# Side-chain edits in a minibinder against a Campylobacter sulfurtransferase

The starting design is a 94-residue minibinder that rests its first and fourth helices against strands and loops of a Campylobacter rhodanese-related sulfurtransferase. All structures and outcomes here are model predictions, not experimental results.

Target sequence: MNNLKLIQNWYASKCDGEWEHEYGLTLETVDNPGWWIEIDGESGKKPIKINIDRDDEDWFFINATENELKGSCGAENLEELLEYVVKWLMD

Starting design: NNVKAKNGLSVEELKEKLLDALADAILNRITVGEARERVKAALRKYVMPEQAERYAAEVDRKFEEAMAKLGVSEESADPRAQRLAARGLLELLQ

The predicted pose of the binder on its target:
């Protein structure tokens, strides 16, 4: 199952009529260029921290706590970023 | 003149602490100016006191150079300035 399907299934499983009014997932493009992601509304997840900066175009950063994840990456790093996002979500 | 870290930290561990501060600033999308102050605070926390203000001045210089190169101000939340400054700063730590 690919990462997009896993993320979709995760989101659908969290929706109960109340959770989705306060929490969720935001994915945005940023103008430098790149991507920014935020996920909140979890609990008890294993924290992760990843700081990779290989060059101007090839980088990604993730900081995830027990409850929320924030990530950012270069324009071409989205799939790589999402591999770690799925790992945190499926922990 | 090599950097001296507090508490038995290696230079590599110090670099990791500083990169963590910059990554956190980028992920919280704070301004370049706020990121600069967080990095200086991390330096004061982890670098021996006799060197801390010297390296804090280097942080200021690296951030000013990065902002000038990219045409952004301290109020920008552009992570390119922070990443560029970080590369320059980490090269100074030896």
């Amino acid at each position: 199952m690919n990462n997009l399907k896993l993320i979709q299934n995760w989101y659908a499983s969290k929706c109960d009529g109340e959770w989705e009014h306060e929490y969720g997932l935001t994915l945005e493009t940023v103008d430098n260029p790149g991507w920014w992601i935020e996920i909140d509304g979890e609990s008890g997840k294993k924290p992760i921290k990843i700081n990779i900066d290989r060059d101007d175009e090839d980088w990604f950063f993730i900081n995830a706590t027990e409850n929320e994840l924030k990530g950012s990456c270069g324009a071409e790093n989205l799939e790589e970023l999402l591999e770690y996002v799925v790992k945190w979500l499926m922990d | 003149n090599n950097v001296k870290a507090k508490n038995g930290l290696s230079v590599e561990e110090l670099k990791e602490k500083l990169l963590d501060a910059l990554a956190d600033a980028i992920l919280n999308r704070i301004t370049v100016g706020e990121a600069r102050e967080r990095v200086k605070a991390a330096l004061r926390k982890y670098v021996m006191p006799e060197q801390a203000e010297r390296y804090a001045a280097e942080v200021d210089r690296k951030f000013e150079e990065a902002m000038a190169k990219l045409g952004v101000s301290e109020e920008s939340a552009d992570p390119r300035a922070q990443r560029l400054a970080a590369r320059g700063l980490l090269e100074l730590l030896q």

On binder helix 1, Ala23, Ile26 and Leu27 gather around target Phe61, while Leu19 meets target Asn51 and Asp20 pairs with target Lys49. In the following loop, Arg29 pairs with target Glu28. On helix 4, Pro79 touches target Asn32, and Arg83 and Arg87 face target Asp53, Asp55 and Asp56, an acidic patch. Residues belong to the binder unless marked as the target's.

## 1. Position 27

Alanine goes in place of Leu27, which nestles against target Phe61, Ile62, Asn63, Lys70, Gly71 and Ser72 and hydrogen-bonds through its backbone to target Trp36. Computed binding drops sharply from the start. No reliable pose emerges, probably because a methyl group cannot fill the leucine's space.

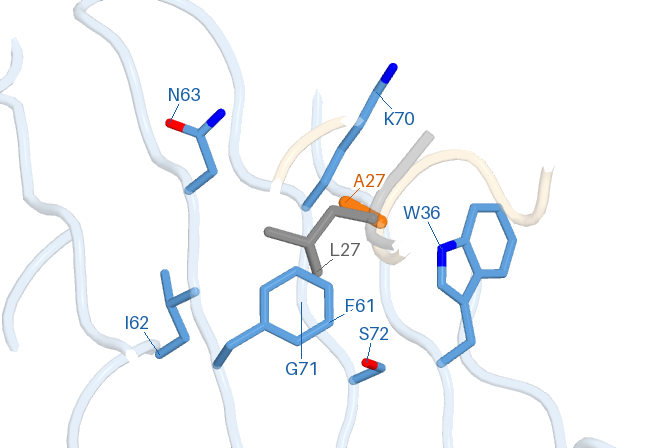
Alanine (orange) in place of Leu27 (gray), with target residues including Trp36, Phe61 and Lys70 in blue. Dashes in these pictures mark polar contacts in a single prediction; the text follows the consensus of the predictions, so the two can differ.

## 2. Positions 78 and 79

This step puts asparagine in place of loop residue Asp78, which grazes target Asn32, and isoleucine in place of Pro79, which rests against it. The pair comes out ahead in the prediction and becomes the running best. Asn78 hydrogen-bonds to target Asp31, and Ile79 adds target Val30 and Trp59. Less charge repulsion, broader nonpolar contact or both may help.

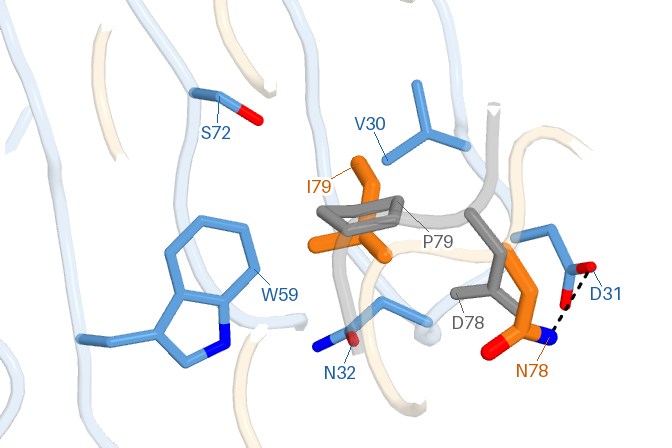
Asparagine and isoleucine in place of Asp78 and Pro79, with target Val30, Asp31, Asn32 and Trp59.

## 3. Positions 19 and 26

Histidine stands in place of Leu19 and methionine in place of Ile26; both originals touch target Phe61. The variant is less likely to bind, by the model. Met26 keeps that contact, whereas His19 loses it and hydrogen-bonds to target Asn51. Lost nonpolar packing may be responsible, though neither edit is isolated.

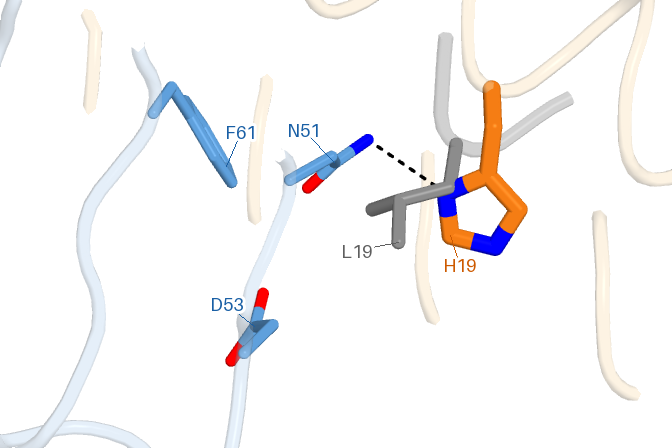
Histidine in place of Leu19, with target Asn51, Asp53 and Phe61.

## 4. Positions 23 and 87

The edits are histidine in place of Ala23, against target Phe61, and asparagine in place of Arg87, salt-bridged to target Asp53 and Asp56. They are predicted to be severely damaging. His23 lies on target Asn51 and Phe61, which Leu19 leaves, and Asn87 only brushes target Asp53. Crowding and lost charge pairing could both contribute.

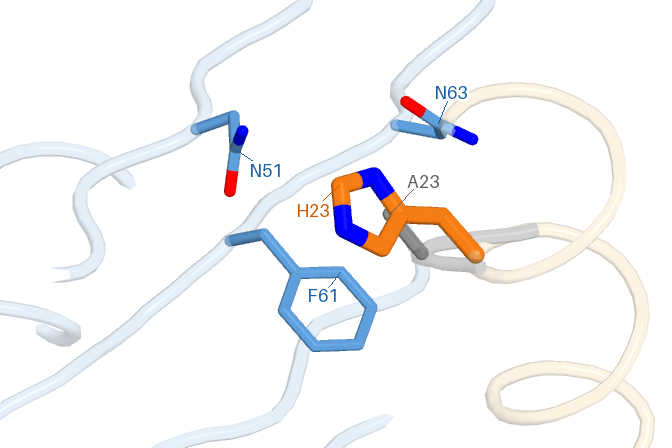
Histidine in place of Ala23, with target Asn51, Phe61 and Asn63.

## 5. Positions 78 and 79

Aspartate returns in place of Asn78, hydrogen-bonded to target Asp31, with valine in place of Ile79, which covers target Val30, Asn32 and Trp59. Computed binding goes down. The contacts with target Asp31 and Val30 disappear, plausibly through charge repulsion and valine's shorter reach.

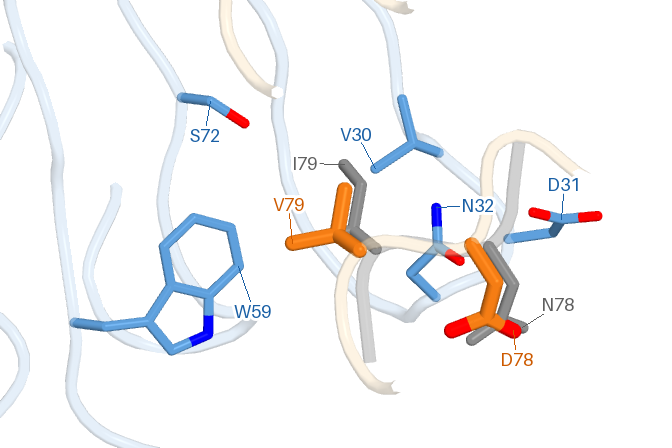
Aspartate and valine in place of Asn78 and Ile79, with target Val30, Asp31, Asn32 and Trp59.

## 6. Positions 20, 27 and 80

Serine goes in place of Asp20, now hydrogen-bonded to target Asn51; alanine in place of Leu27, on the target's strands; and glutamine in place of Arg80, against target Asn32. The variant falls far behind in the prediction and has no dependable pose. Given step 1, losing Leu27 probably suffices.

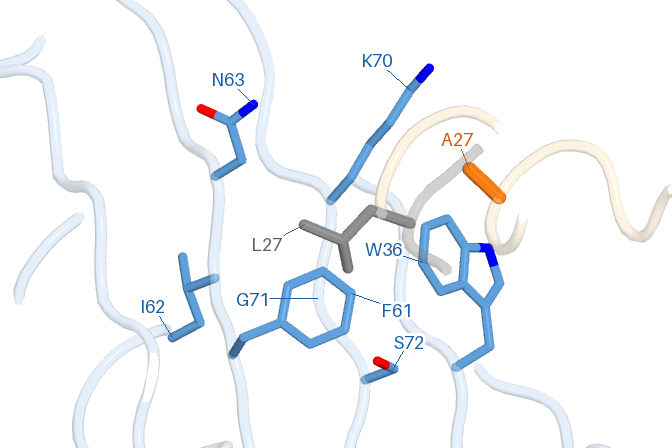
Alanine in place of Leu27, with target Trp36, Phe61 and Lys70.

## 7. Position 83

Valine stands in place of Arg83, which pairs with target Asp53, hydrogen-bonds to the backbone of target Asp55 and Asp56, and touches target Trp59. By the model, binding is much less likely. Val83 retains only the tryptophan contact, suggesting that this patch needs arginine's reach, charge and hydrogen-bond donors.

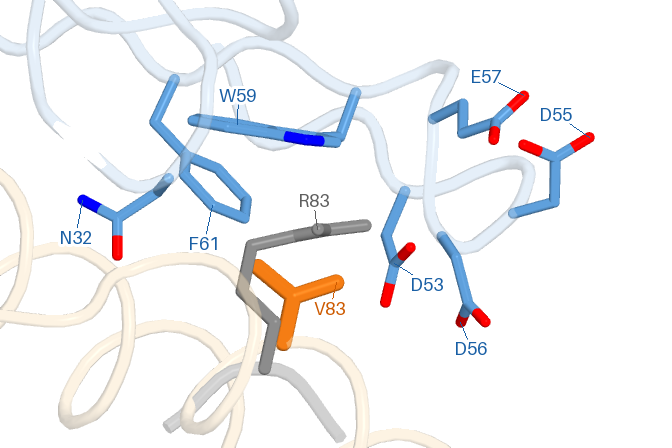
Valine in place of Arg83, with target Asp53, Asp55, Asp56 and Trp59.

## 8. Positions 29 and 80

This step puts leucine in place of Arg29, which meets target Glu28 and Trp36, and tyrosine in place of Arg80, on helix 4 against target Asn32. The pair is predicted to be damaging. Leu29 keeps the tryptophan contact without the salt bridge, while Tyr80 hydrogen-bonds to target Asp56 instead of Asn32. The lost pairing is one plausible cause.

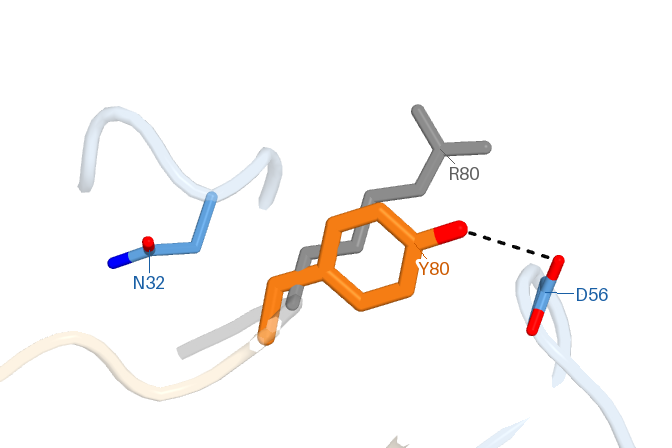
Tyrosine in place of Arg80, with target Asn32 and Asp56.

## 9. Positions 1, 16 and 59

The edits are serine in place of terminal Asn1, glutamine in place of Glu16 on helix 1, and alanine in place of Val59 on helix 3. None of the originals steadily touches the target. Computed binding goes up, and all three edits join the running best. Only Gln16 reaches the target, hydrogen-bonding to its Asn51 backbone. An amide can donate a bond where glutamate cannot, which may help, although the other edits could contribute.

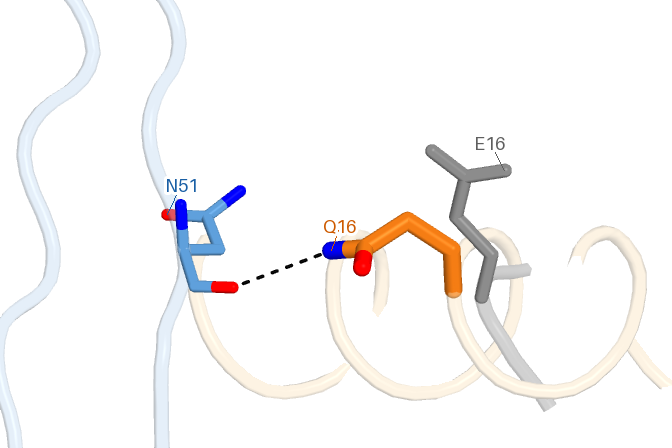
Glutamine in place of Glu16, with target Asn51.

## 10. Positions 19, 88 and 89

Methionine goes in place of Leu19, now against target Asn51, Ile52 and Phe61, with alanine in place of Gly88 and isoleucine in place of Leu89, both off the interface on helix 4. The variant comes out behind in the prediction. Met19 merely skims target Asn51, hinting that shape matters alongside hydrophobicity, though the edits are not separated.

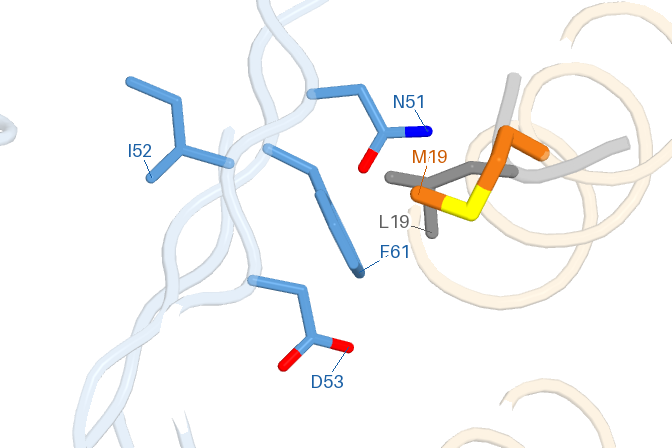
Methionine in place of Leu19, with target Asn51, Ile52 and Phe61.

## 11. Position 22

Proline stands in place of Leu22, a helix 1 residue without lasting target contact. Binding becomes less likely, by the model. Pro22 makes no lasting contact either, so contacts do not explain this. Proline lacks a backbone amide hydrogen and may destabilize the helix.

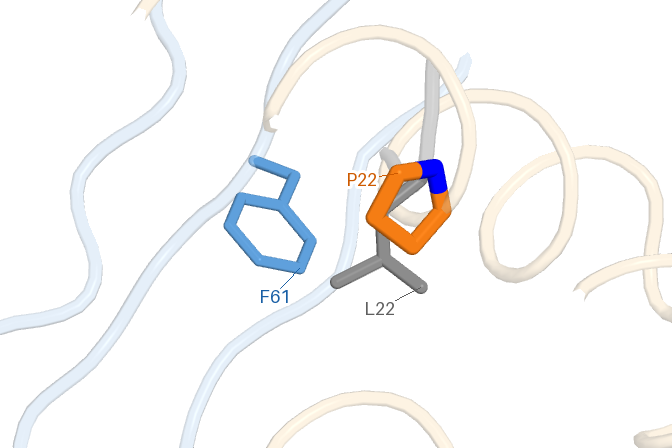
Proline in place of Leu22, with target Phe61.

## 12. Positions 23 and 82

This step puts glycine in place of Ala23, against target Asn51 and Phe61, and methionine in place of Gln82, off the interface on helix 4. Computed binding falls. Gly23 hardly reaches either partner, so the missing methyl group may matter, though this step alone cannot show it.

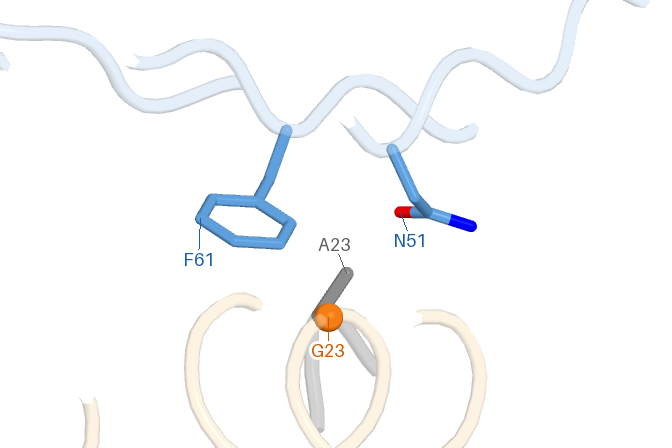
Glycine in place of Ala23, with target Asn51 and Phe61.

## 13. Position 23

The sole edit is glycine in place of Ala23, which touches target Asn51 and Phe61. It is predicted to be damaging. Both contacts fade again, and Leu27 again loses its backbone bond to target Trp36. Alanine probably supplies close packing and a steadier helix.

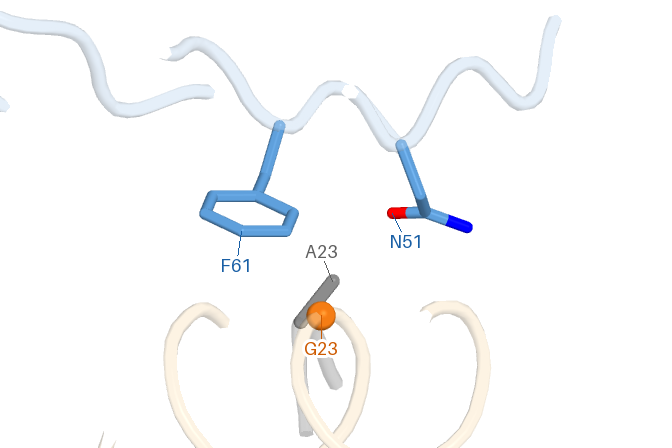
Glycine in place of Ala23, with target Asn51 and Phe61.

## 14. Positions 16 and 19

Glutamate returns in place of Gln16, bonded to the target Asn51 backbone, with alanine in place of Leu19, against target Asn51, Ile52 and Phe61. The prediction puts this variant behind. Glu16 disengages, and Ala19 makes only a backbone hydrogen bond to target Asn51. Either the lost amide or the lost packing could be responsible.

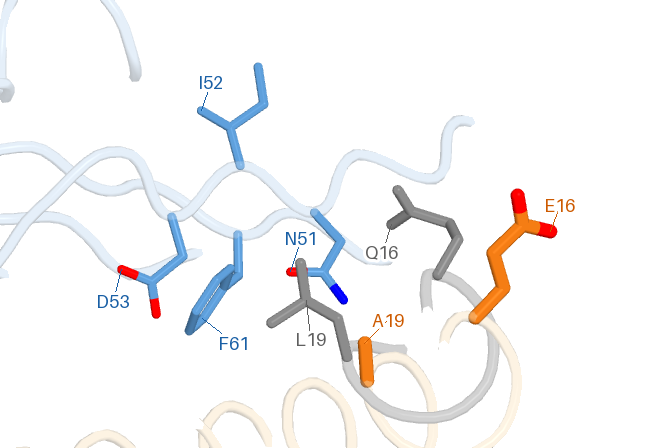
Glutamate and alanine in place of Gln16 and Leu19, with target Asn51, Ile52 and Phe61.

## 15. Positions 26, 27 and 29

Asparagine goes in place of Ile26 and tyrosine in place of Leu27, both against target Phe61, with valine in place of Arg29, paired with target Glu28. Computed binding plunges. The binder cannot be placed reliably; added polarity, excess bulk and lost charge are all possible causes.

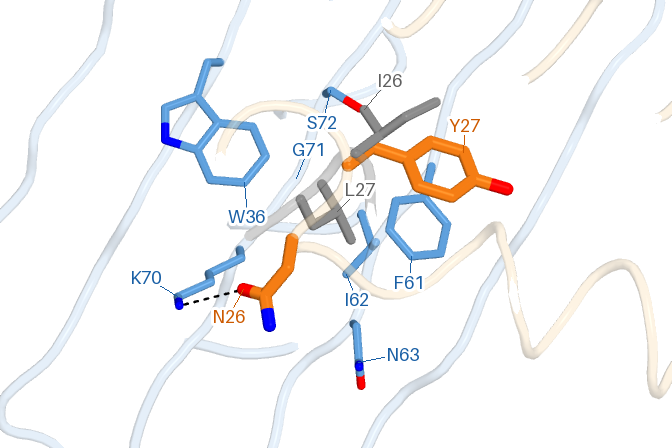
Asparagine and tyrosine in place of Ile26 and Leu27, with target Trp36, Phe61 and Lys70.

## 16. Positions 26, 29 and 79

The edits are asparagine in place of Ile26, on target Phe61; isoleucine in place of Arg29, on target Glu28 and Trp36; and glycine in place of Ile79, on target Val30 and Asn32. The variant is far less likely to bind, by the model. No trustworthy pose remains, perhaps because several patches weaken together.

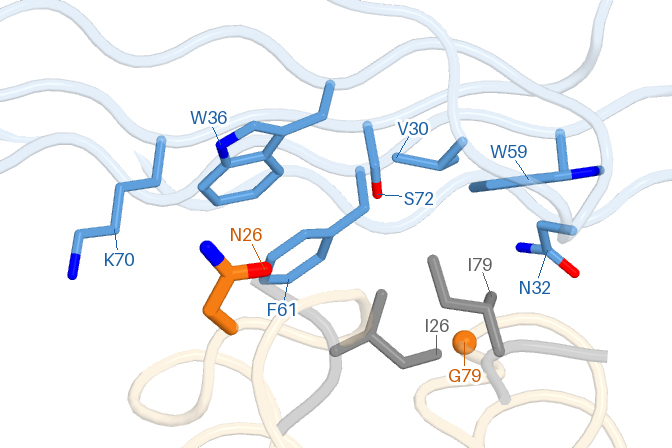
Asparagine and glycine in place of Ile26 and Ile79, with target Val30, Asn32, Trp59 and Phe61.

## 17. Position 26

Valine stands in place of Ile26, which leans on target Phe61. The edit is predicted to be advantageous and joins the running best. Val26 keeps the ring contact, and Asp20 settles against target Lys49. The smaller side chain may fit more easily, but the contacts offer no clear explanation.

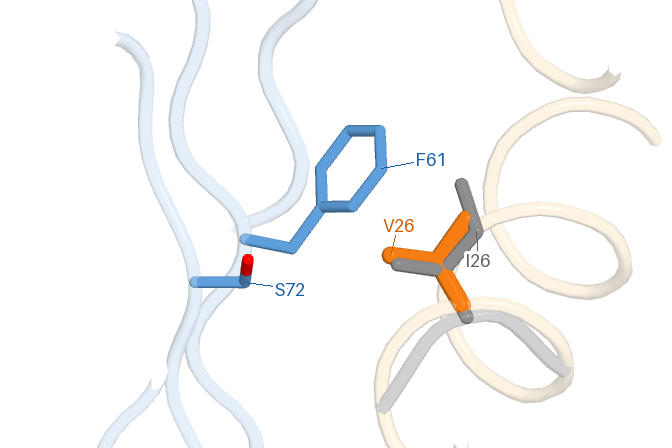
Valine in place of Ile26, with target Phe61 and Ser72.

## The resulting design

The step 17 design is the overall best, far ahead of the start in the prediction. It carries Ser1, Gln16, Val26, Ala59, Asn78 and Ile79.

Final sequence: SNVKAKNGLSVEELKQKLLDALADAVLNRITVGEARERVKAALRKYVMPEQAERYAAEADRKFEEAMAKLGVSEESANIRAQRLAARGLLELLQ

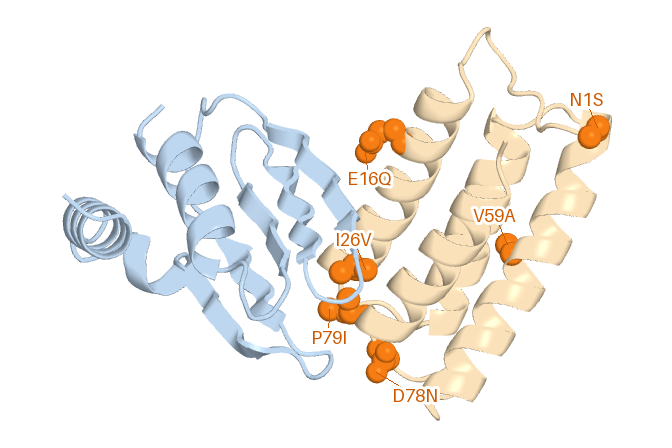
The final complex, with the target pale blue, the binder pale orange and side chains differing from the start as orange spheres.

The predictions favor a compact nonpolar face around target Phe61: leucine at 27, alanine at 23, valine at 26 and probably leucine at 19. They also strongly favor arginine at 83, against the target's acidic patch. Combined edits lend less direct support to arginines at 29 and 87 for charge pairing, isoleucine at 79 for packing, and neutral amides at 16 and 78 for hydrogen bonding. They argue against trimming Leu27, removing arginines that pair with target carboxylates, and putting proline at 22 or glycine at 23 within helix 1.